# Mutating a nanobody against a bacterial JAB domain protein

The target is a JAB domain-containing protein from Bacillota, and the sequence used here may be a single domain of it.

Target sequence: MIIDIGNKKIKINNDTLIPIYDYRQIRPNDCEAGGMLIGSIIRNSNDIVIEDLTLPIKEDIRSRVKYVRSEKHNELLEQKWIESQYTKMYFGEWHTHPQNNPFPSSQDIINWMNLMKKSKTEAEILVFLIAGNSSFKVWIGDRKRKTIHQIYGGDYSEFKMVR

The binder is a nanobody (VHH) with this starting sequence: QVQLVESGGGSVQAGGSLRLSCAASGNISKDMFIGWFRQGPGKEREGVASIYTEDPFEYYTDSVKGRFTISQDNAKNTIYLQMNSLKPEDTAMYFCAGRDAGKNSLSTASNYDYWGRGTQVTVSS

Co-folded model of the target and the binder:
Amino acid sequence: MIIDIGNKKIKINNDTLIPIYDYRQIRPNDCEAGGMLIGSIIRNSNDIVIEDLTLPIKEDIRSRVKYVRSEKHNELLEQKWIESQYTKMYFGEWHTHPQNNPFPSSQDIINWMNLMKKSKTEAEILVFLIAGNSSFKVWIGDRKRKTIHQIYGGDYSEFKMVR
Amino acid sequence: QVQLVESGGGSVQAGGSLRLSCAASGNISKDMFIGWFRQGPGKEREGVASIYTEDPFEYYTDSVKGRFTISQDNAKNTIYLQMNSLKPEDTAMYFCAGRDAGKNSLSTASNYDYWGRGTQVTVSS
Repeated sequence: MIIDIGNKKIKINNDTLIPIYDYRQIRPNDCEAGGMLIGSIIRNSNDIVIEDLTLPIKEDIRSRVKYVRSEKHNELLEQKWIESQYTKMYFGEWHTHPQNNPFPSSQDIINWMNLMKKSKTEAEILVFLIAGNSSFKVWIGDRKRKTIHQIYGGDYSEFKMVR
Repeated sequence: QVQLVESGGGSVQAGGSLRLSCAASGNISKDMFIGWFRQGPGKEREGVASIYTEDPFEYYTDSVKGRFTISQDNAKNTIYLQMNSLKPEDTAMYFCAGRDAGKNSLSTASNYDYWGRGTQVTVSS
């Protein structure tokens, strides 16, 4: 998918997002899942490409209504950075909600604000994805302006159709 | 207890601008969201924008596509909604609303505890 945010475009490779579909909280006991969104900046346009992600690991804290990403994901990120010859970098977070159509909680917004303040990435824009059971939504955070905007909403037919 | 009073509504032609104000008073906690909802004719009340009062990050829904800006005057406890490039579909009663932080959806009206009386915005074609 390609999202125009005015002064640049964000491309999210739909094949990249396919693993998130399997982490949906369809059953009553399914725990929240999450990870990092990983990508690169296109040199000439400064467009963002989300092309990789990290997936839940055993060190994560997971319950029906809570996901806390372990710092061990930084080791996964470093590995992807080296393998990409130092081009892939942290661009934000994904997680699941047990609702069909997801909306961020106030705690999600506070967590995203903290990530925007504290993340050691060159990215000026962070990307946030929440996967509900029927649909997913995407937000951006502008670190300089201190703003969070919902920029996209879709359903999982898009993952299948964009192979 | 928090009290919220809106002002700045009115009538405007399509393409025009309005600025709404929300005066917040009372026991405003550090850990509070204050924002704007709107309700058009025959529609459900929908979230527009919110600001976190402790660290004033701005949150926007997709409903206004970057045409609106929320801001805060910390010295006066006033929250503004600058509305630009107004369209007839922006016609609604606009409500200032407040809530404490929590796990519930930020965009769901029933999760807000404090409400103003609303201010009418009418955009004619």

The site on the target combines a helix (S106, Q107, I109, I110, M113, K117), the loop leading into it (F103 to S105), and strand residues W139 and K146 to Q150, with R145 alongside. Numbering runs sequentially along each chain and follows no antibody scheme. Every structure here is computed, and each mutation's effect is inferred from a prediction rather than measured.

At the start, the binder's CDR3 lies along the target's loop and the beginning of its helix. CDR1 and CDR2 cover the helix, while CDR2 and the adjoining framework pair with the target's strand through backbone hydrogen bonds. Each variant is made from the best design so far and compared with it.

## S107→E

Placing glutamate at CDR3 position 107 gives a better predicted binder, and the mutation is kept. Both serine and glutamate rest against the target's F103. The longer side chain may cover more of that ring, or its charge may suit the surroundings, but no new contact appears to explain the gain.

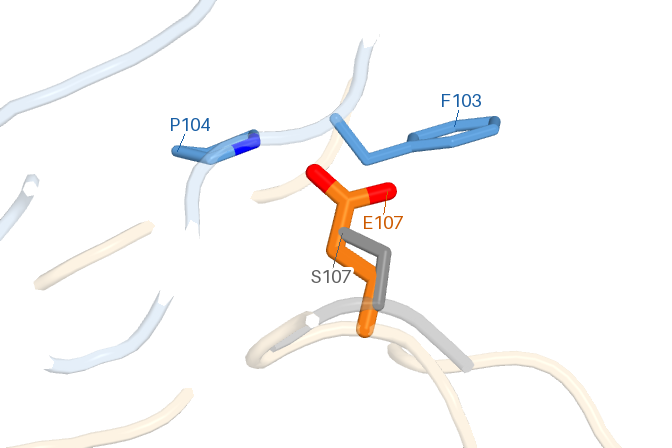
S107→E near target F103 and P104, with the old side chain in gray, the new one in orange and target residues in blue. Only one of the repeated predictions is pictured each time, with dashes for its possible hydrogen bonds; the text follows the consensus of the predictions, so the two can differ.

## R99→Y

With tyrosine replacing R99 in CDR3, predicted binding is far weaker, so arginine stays. The arginine hydrogen-bonds to the target's S106, whereas the variant cannot be placed reliably on the target. A rigid ring probably cannot reproduce the reach of arginine's flexible, polar side chain.

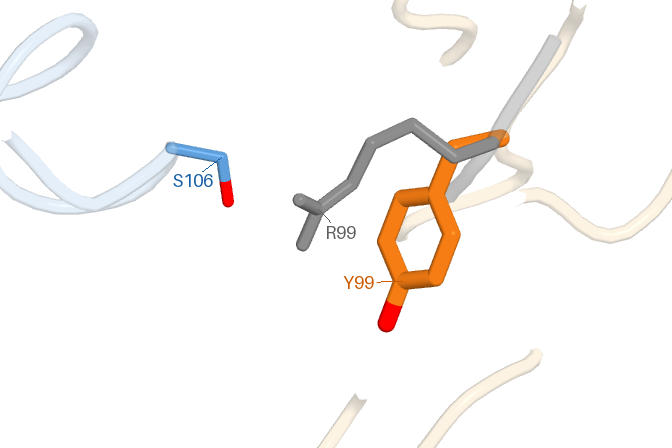
R99→Y beside target S106, with the variant overlaid on the earlier design's pose.

## E58→K

Changing E58 in CDR2 to lysine leaves predicted affinity essentially unchanged, and the mutation is not adopted. Either residue forms backbone hydrogen bonds with the target's K146 and I148 and leans on its T147. Strand pairing uses main-chain atoms, which likely explains why even a charge reversal is tolerated.

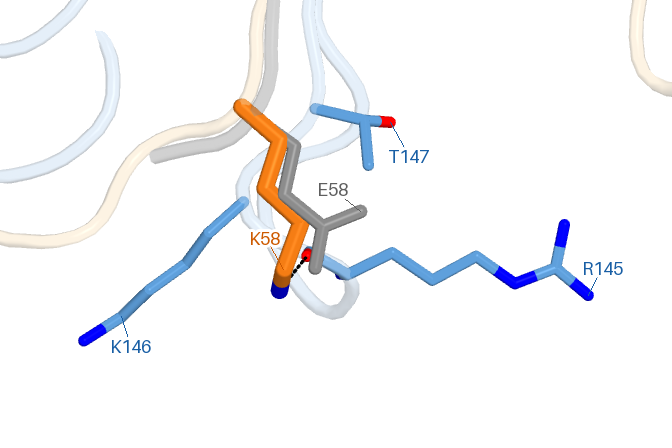
E58→K alongside target R145, K146 and T147.

## K103→D

The modelled interface improves when K103 in CDR3 becomes aspartate, and this mutation carries forward. Lysine only grazes the target's S105, and aspartate has similarly faint contact with S105 and Q107. These contacts do not explain the gain. One possibility is electrostatic, since negative charge is often favorable near the beginning of a helix.

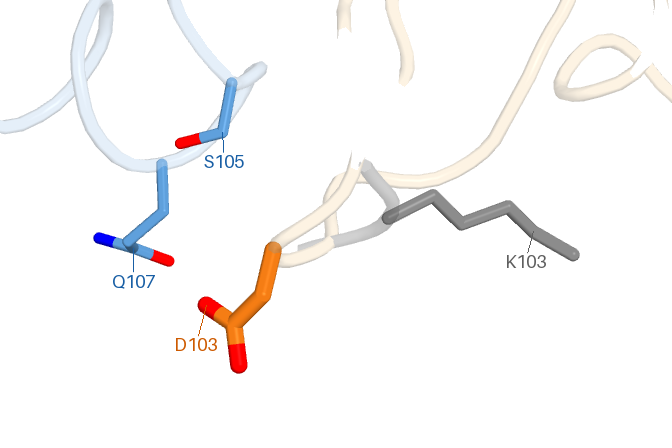
K103→D near target S105 and Q107, with the old binder overlaid on the new pose.

## Y59→N

Asparagine in place of Y59 in CDR2 makes a much poorer predicted binder and is discarded. The tyrosine nestles among the target's P104, I109, W139 and I148 and hydrogen-bonds to W139, bridging loop, helix and strands. With asparagine, no dependable binding arrangement emerges. A short, polar amide presumably leaves this largely hydrophobic pocket underfilled.

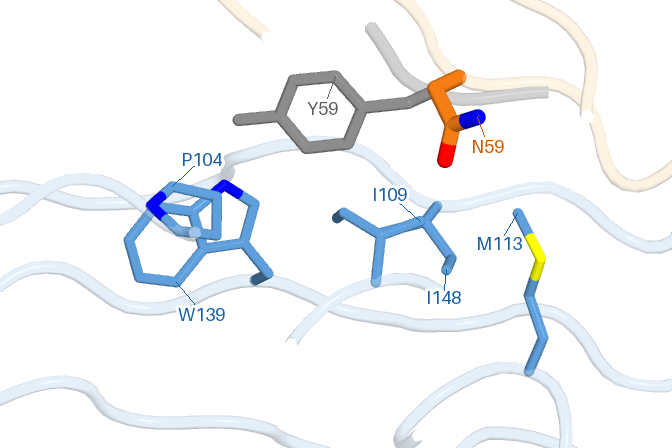
Y59→N among target P104, I109, M113, W139 and I148.

## D55→Y

Predicted affinity is far lower with tyrosine at CDR2 position 55, so D55 is retained. The aspartate lies against the target's M113 and K117 and forms salt bridges with its K117 and K146. The variant's position on the target is uncertain, but losing the negative charge beside these lysines is a plausible cause, perhaps compounded by the added bulk.

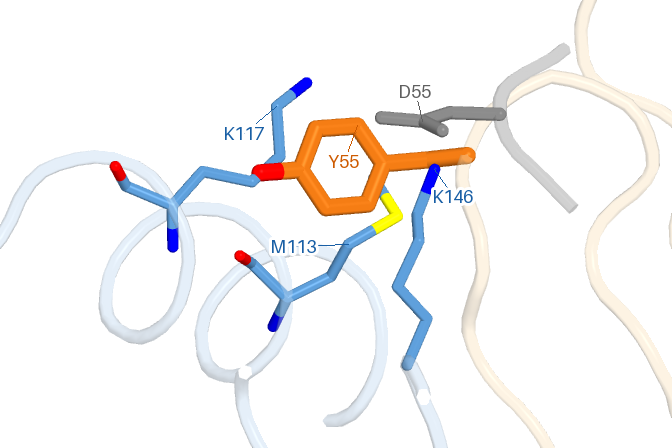
D55→Y near target M113, K117 and K146, with the variant superimposed on the earlier design's pose.

## D100→E

Lengthening D100 in CDR3 to glutamate is expected to give a stronger binder, and this variant becomes the best design so far. Both residues merely brush the target's S106, and the charge is the same. The contacts offer no explanation, though the extra methylene group might subtly alter how the loop sits.

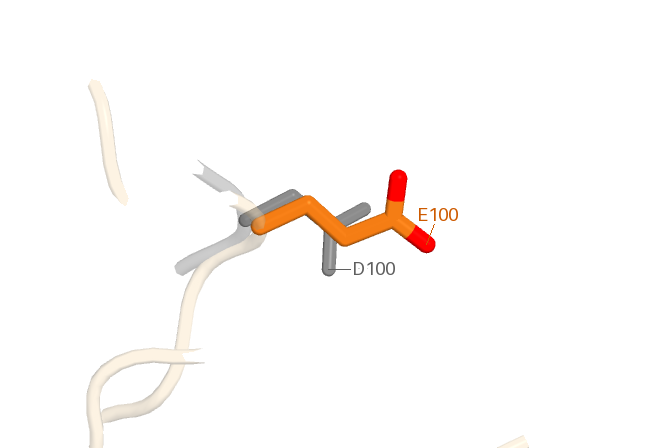
D100→E, with no target residue close enough to be drawn.

## Y59→L

The modelled interface deteriorates sharply when the binder's Y59 becomes leucine, and tyrosine stays. Leucine still touches the target's I109 and I148, but loses P104 and W139, including the hydrogen bond. Elsewhere, binder G102 gains a backbone hydrogen bond to target S106, while binder D62 loses contact with target Q150.

Together with the asparagine variant, this suggests that neither polarity nor hydrophobicity alone is enough. Tyrosine offers a broad ring and a hydroxyl at its far end, although these variants do not separate their contributions.

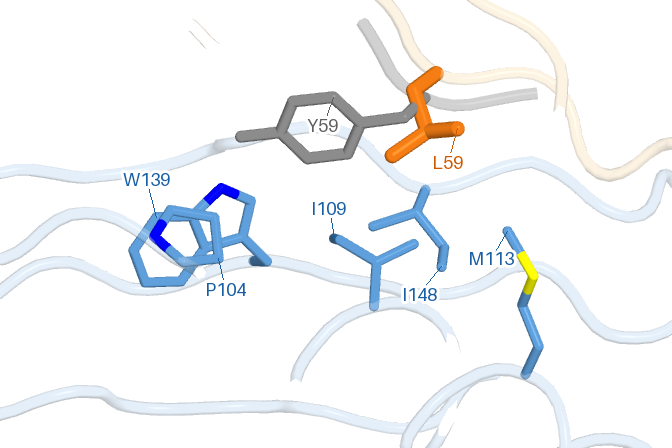
Y59→L among target P104, I109, M113, W139 and I148.

## F57→V

Trimming F57 in CDR2 to valine makes predicted binding stronger, and valine is kept. Phenylalanine spreads across the target's M113, M116, K117 and K146. Valine retains M113, gives up the others and picks up I148. Its compact, branched shape may fit better between helix and strand, and its preference for an extended backbone may support the neighboring strand pairing. Touching more of the target is not always an advantage.

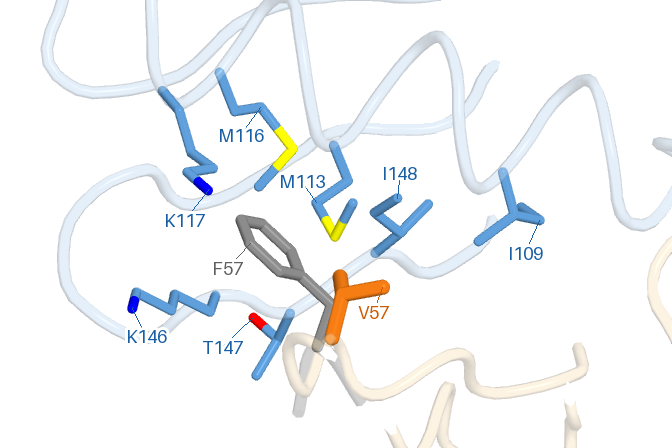
F57→V with nearby target residues including M113, M116, K117, K146 and I148.

## D55→F

Phenylalanine at binder position 55 is expected to make a far weaker binder and is not retained. In the best design so far, D55 contacts the target's M113 and K117 and forms a salt bridge with K117. Phenylalanine touches both and also reaches K146, but cannot form the salt bridge. The two aromatic substitutions here suggest that extra packing is a poor exchange for a small, negatively charged side chain.

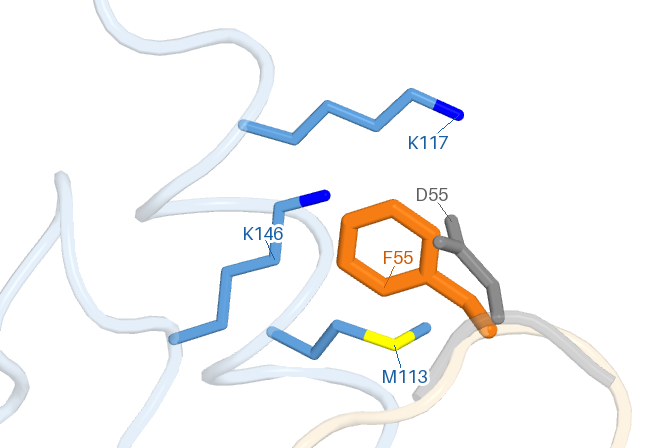
D55→F beside target M113, K117 and K146.

## L106→N

Replacing L106 in CDR3 with asparagine lowers predicted affinity greatly, so the mutation is dropped. Leucine makes a backbone hydrogen bond with the target's P104 and sits against its S106 and I109. The variant has no trustworthy modelled placement. Since asparagine could in principle make the same backbone bond, the loss probably reflects a need for a nonpolar side chain beside I109.

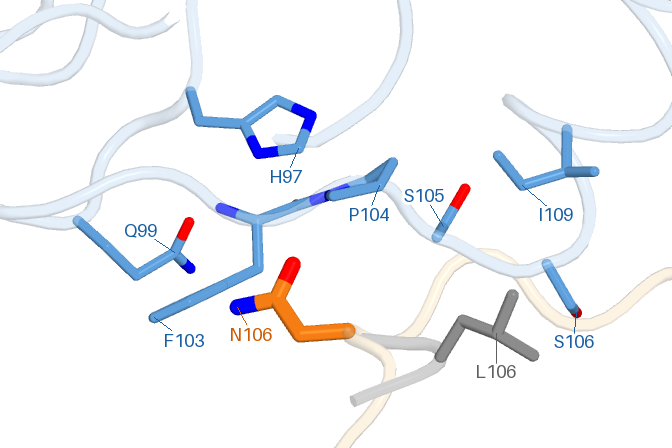
L106→N near target residues including P104, S106 and I109, with the variant overlaid on the earlier design's pose.

## Y52→W

Enlarging Y52 in CDR2 to tryptophan gives about the same predicted binding, and tyrosine remains. Either ring lies on the target's I110 and M113. In the variant, binder D55 loses contact with target M113, and binder N104 loses its backbone hydrogen bond to target S106. The helix surface seems to accommodate a larger ring, with no net benefit.

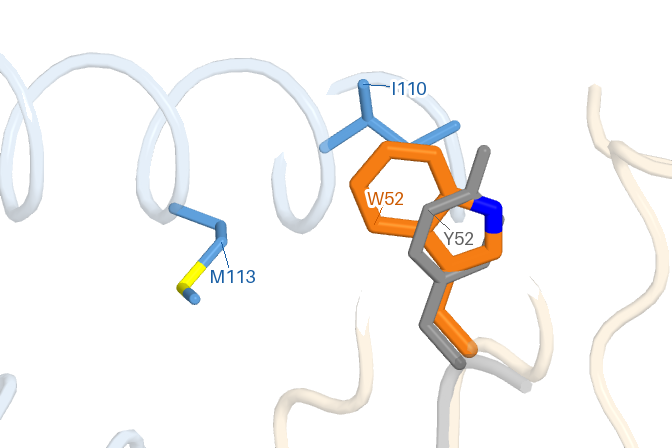
Y52→W against target I110 and M113.

## F33→L

With leucine instead of F33 in CDR1, the nanobody is a much poorer predicted binder, and the mutation is set aside. Phenylalanine covers the target's S106, I109 and I110, whereas leucine only skims S106.

Other contacts shift too. Binder Y52 leaves target M113, meets I109 and hydrogen-bonds to the S106 backbone, and binder L106 gains packing against target P104. Binder D55 loses its packing against target K117, and binder N104 loses its backbone bond to target S106. The rearrangement apparently cannot make up for the missing ring.

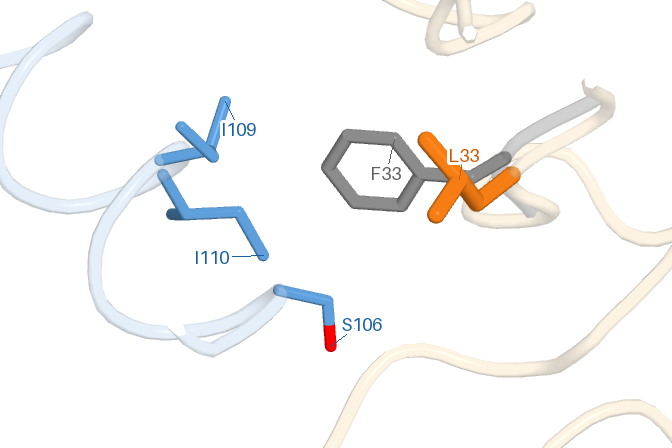
F33→L beside target S106, I109 and I110.

## F33→S

Serine at binder position 33 also makes predicted binding far weaker, so F33 stays. The ring that covers the target's S106, I109 and I110 is gone, and the modelled complex is too uncertain to supply new contacts. With both a smaller hydrophobic residue and a small polar one faring badly, this part of the helix appears to need a broad nonpolar partner.

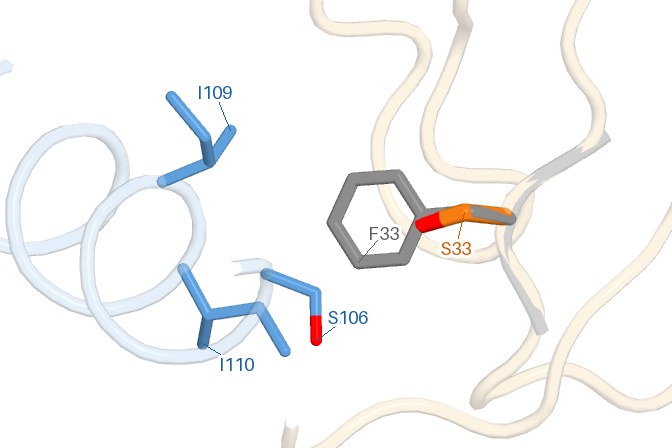
F33→S near target S106, I109 and I110, with the variant superimposed on the earlier design's pose.

## E107→R

When the binder's E107 becomes arginine, the modelled interface deteriorates severely, and glutamate is retained. Glutamate rests on the target's F103, but the arginine variant finds no convincing position. Length alone therefore seems unlikely to explain glutamate's advantage over serine. The order of glutamate, serine, then arginine fits a preference for negative charge, though arginine's bulk may also matter and no salt bridge is evident.

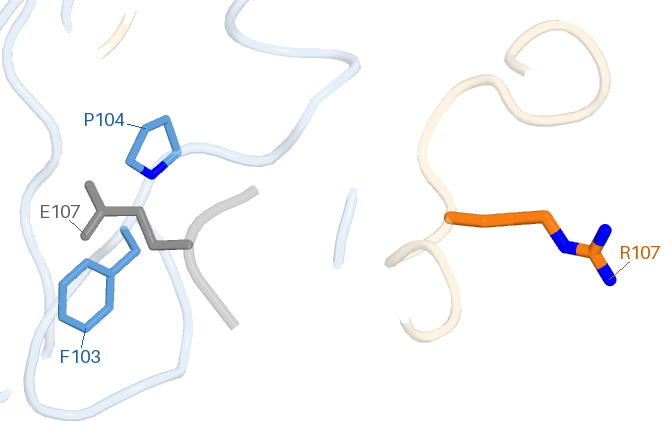
E107→R near target F103 and P104, with the variant overlaid on the earlier design's pose.

## E58→M/L106→I

Combining methionine at CDR2 position 58 with isoleucine at CDR3 position 106 gives higher predicted affinity, and both are kept. M58 preserves the backbone bonds to the target's K146 and I148 and the contact with T147, while adding packing against K146. I106 preserves the backbone bond to the target's P104 and the contacts with S106 and I109, while adding packing against P104.

Each mutation thus adds contact around an existing backbone pairing, which may account for the gain. Neither is tested alone, so neither can be credited individually.

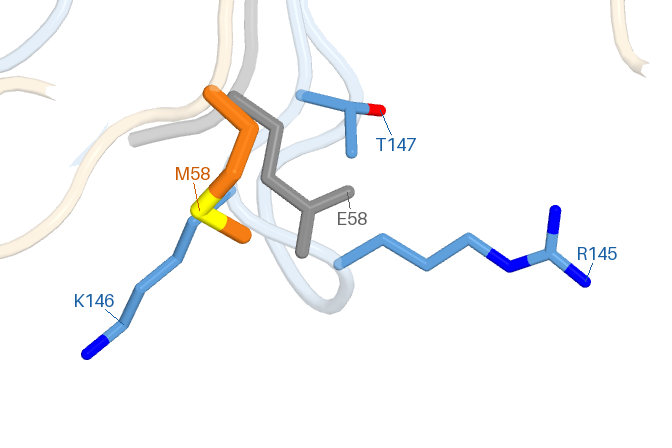
E58→M alongside target R145, K146 and T147.

## The final design

The best design overall carries F57→V/E58→M/D100→E/K103→D/L106→I/S107→E and is expected to be a far stronger binder than the starting nanobody. Its interface is predicted with confidence, though whether it really binds is unknown.

Final sequence: QVQLVESGGGSVQAGGSLRLSCAASGNISKDMFIGWFRQGPGKEREGVASIYTEDPVMYYTDSVKGRFTISQDNAKNTIYLQMNSLKPEDTAMYFCAGREAGDNSIETASNYDYWGRGTQVTVSS

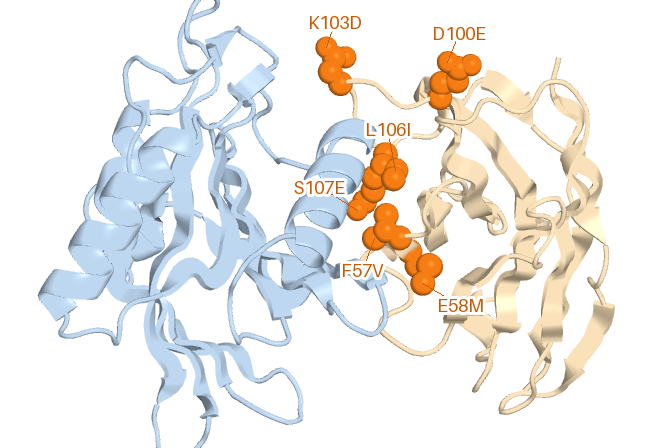
The whole final complex, with the target in pale blue, the binder in pale orange and side chains that differ from the start as orange spheres.

## What this target wants from a binder

The predictions favor a hydrophobic core around the target's I109. Binder F33 supplies a ring against the helix, Y59 supplies a ring and a hydrogen bond to target W139, and position 106 supplies a branched nonpolar side chain, leucine or isoleucine. Nearby, compact valine is preferred to phenylalanine at binder position 57, while tyrosine and tryptophan serve about equally at 52.

Around that core, the favored designs pair their backbone with the target's strand through binder positions 58 and 60, and with its loop and helix through CDR3. Position 58 tolerates either charge and is methionine in the best design. The predictions also favor keeping binder D55 opposite target K117 and binder R99 within reach of target S106. In CDR3 they prefer E100, D103 and E107, for reasons the contacts leave unclear.

The changes to avoid, on these predictions, are smaller nonaromatic residues at binder positions 33 and 59, aromatic replacements for D55 or R99, a polar residue such as asparagine at 106, and arginine at 107.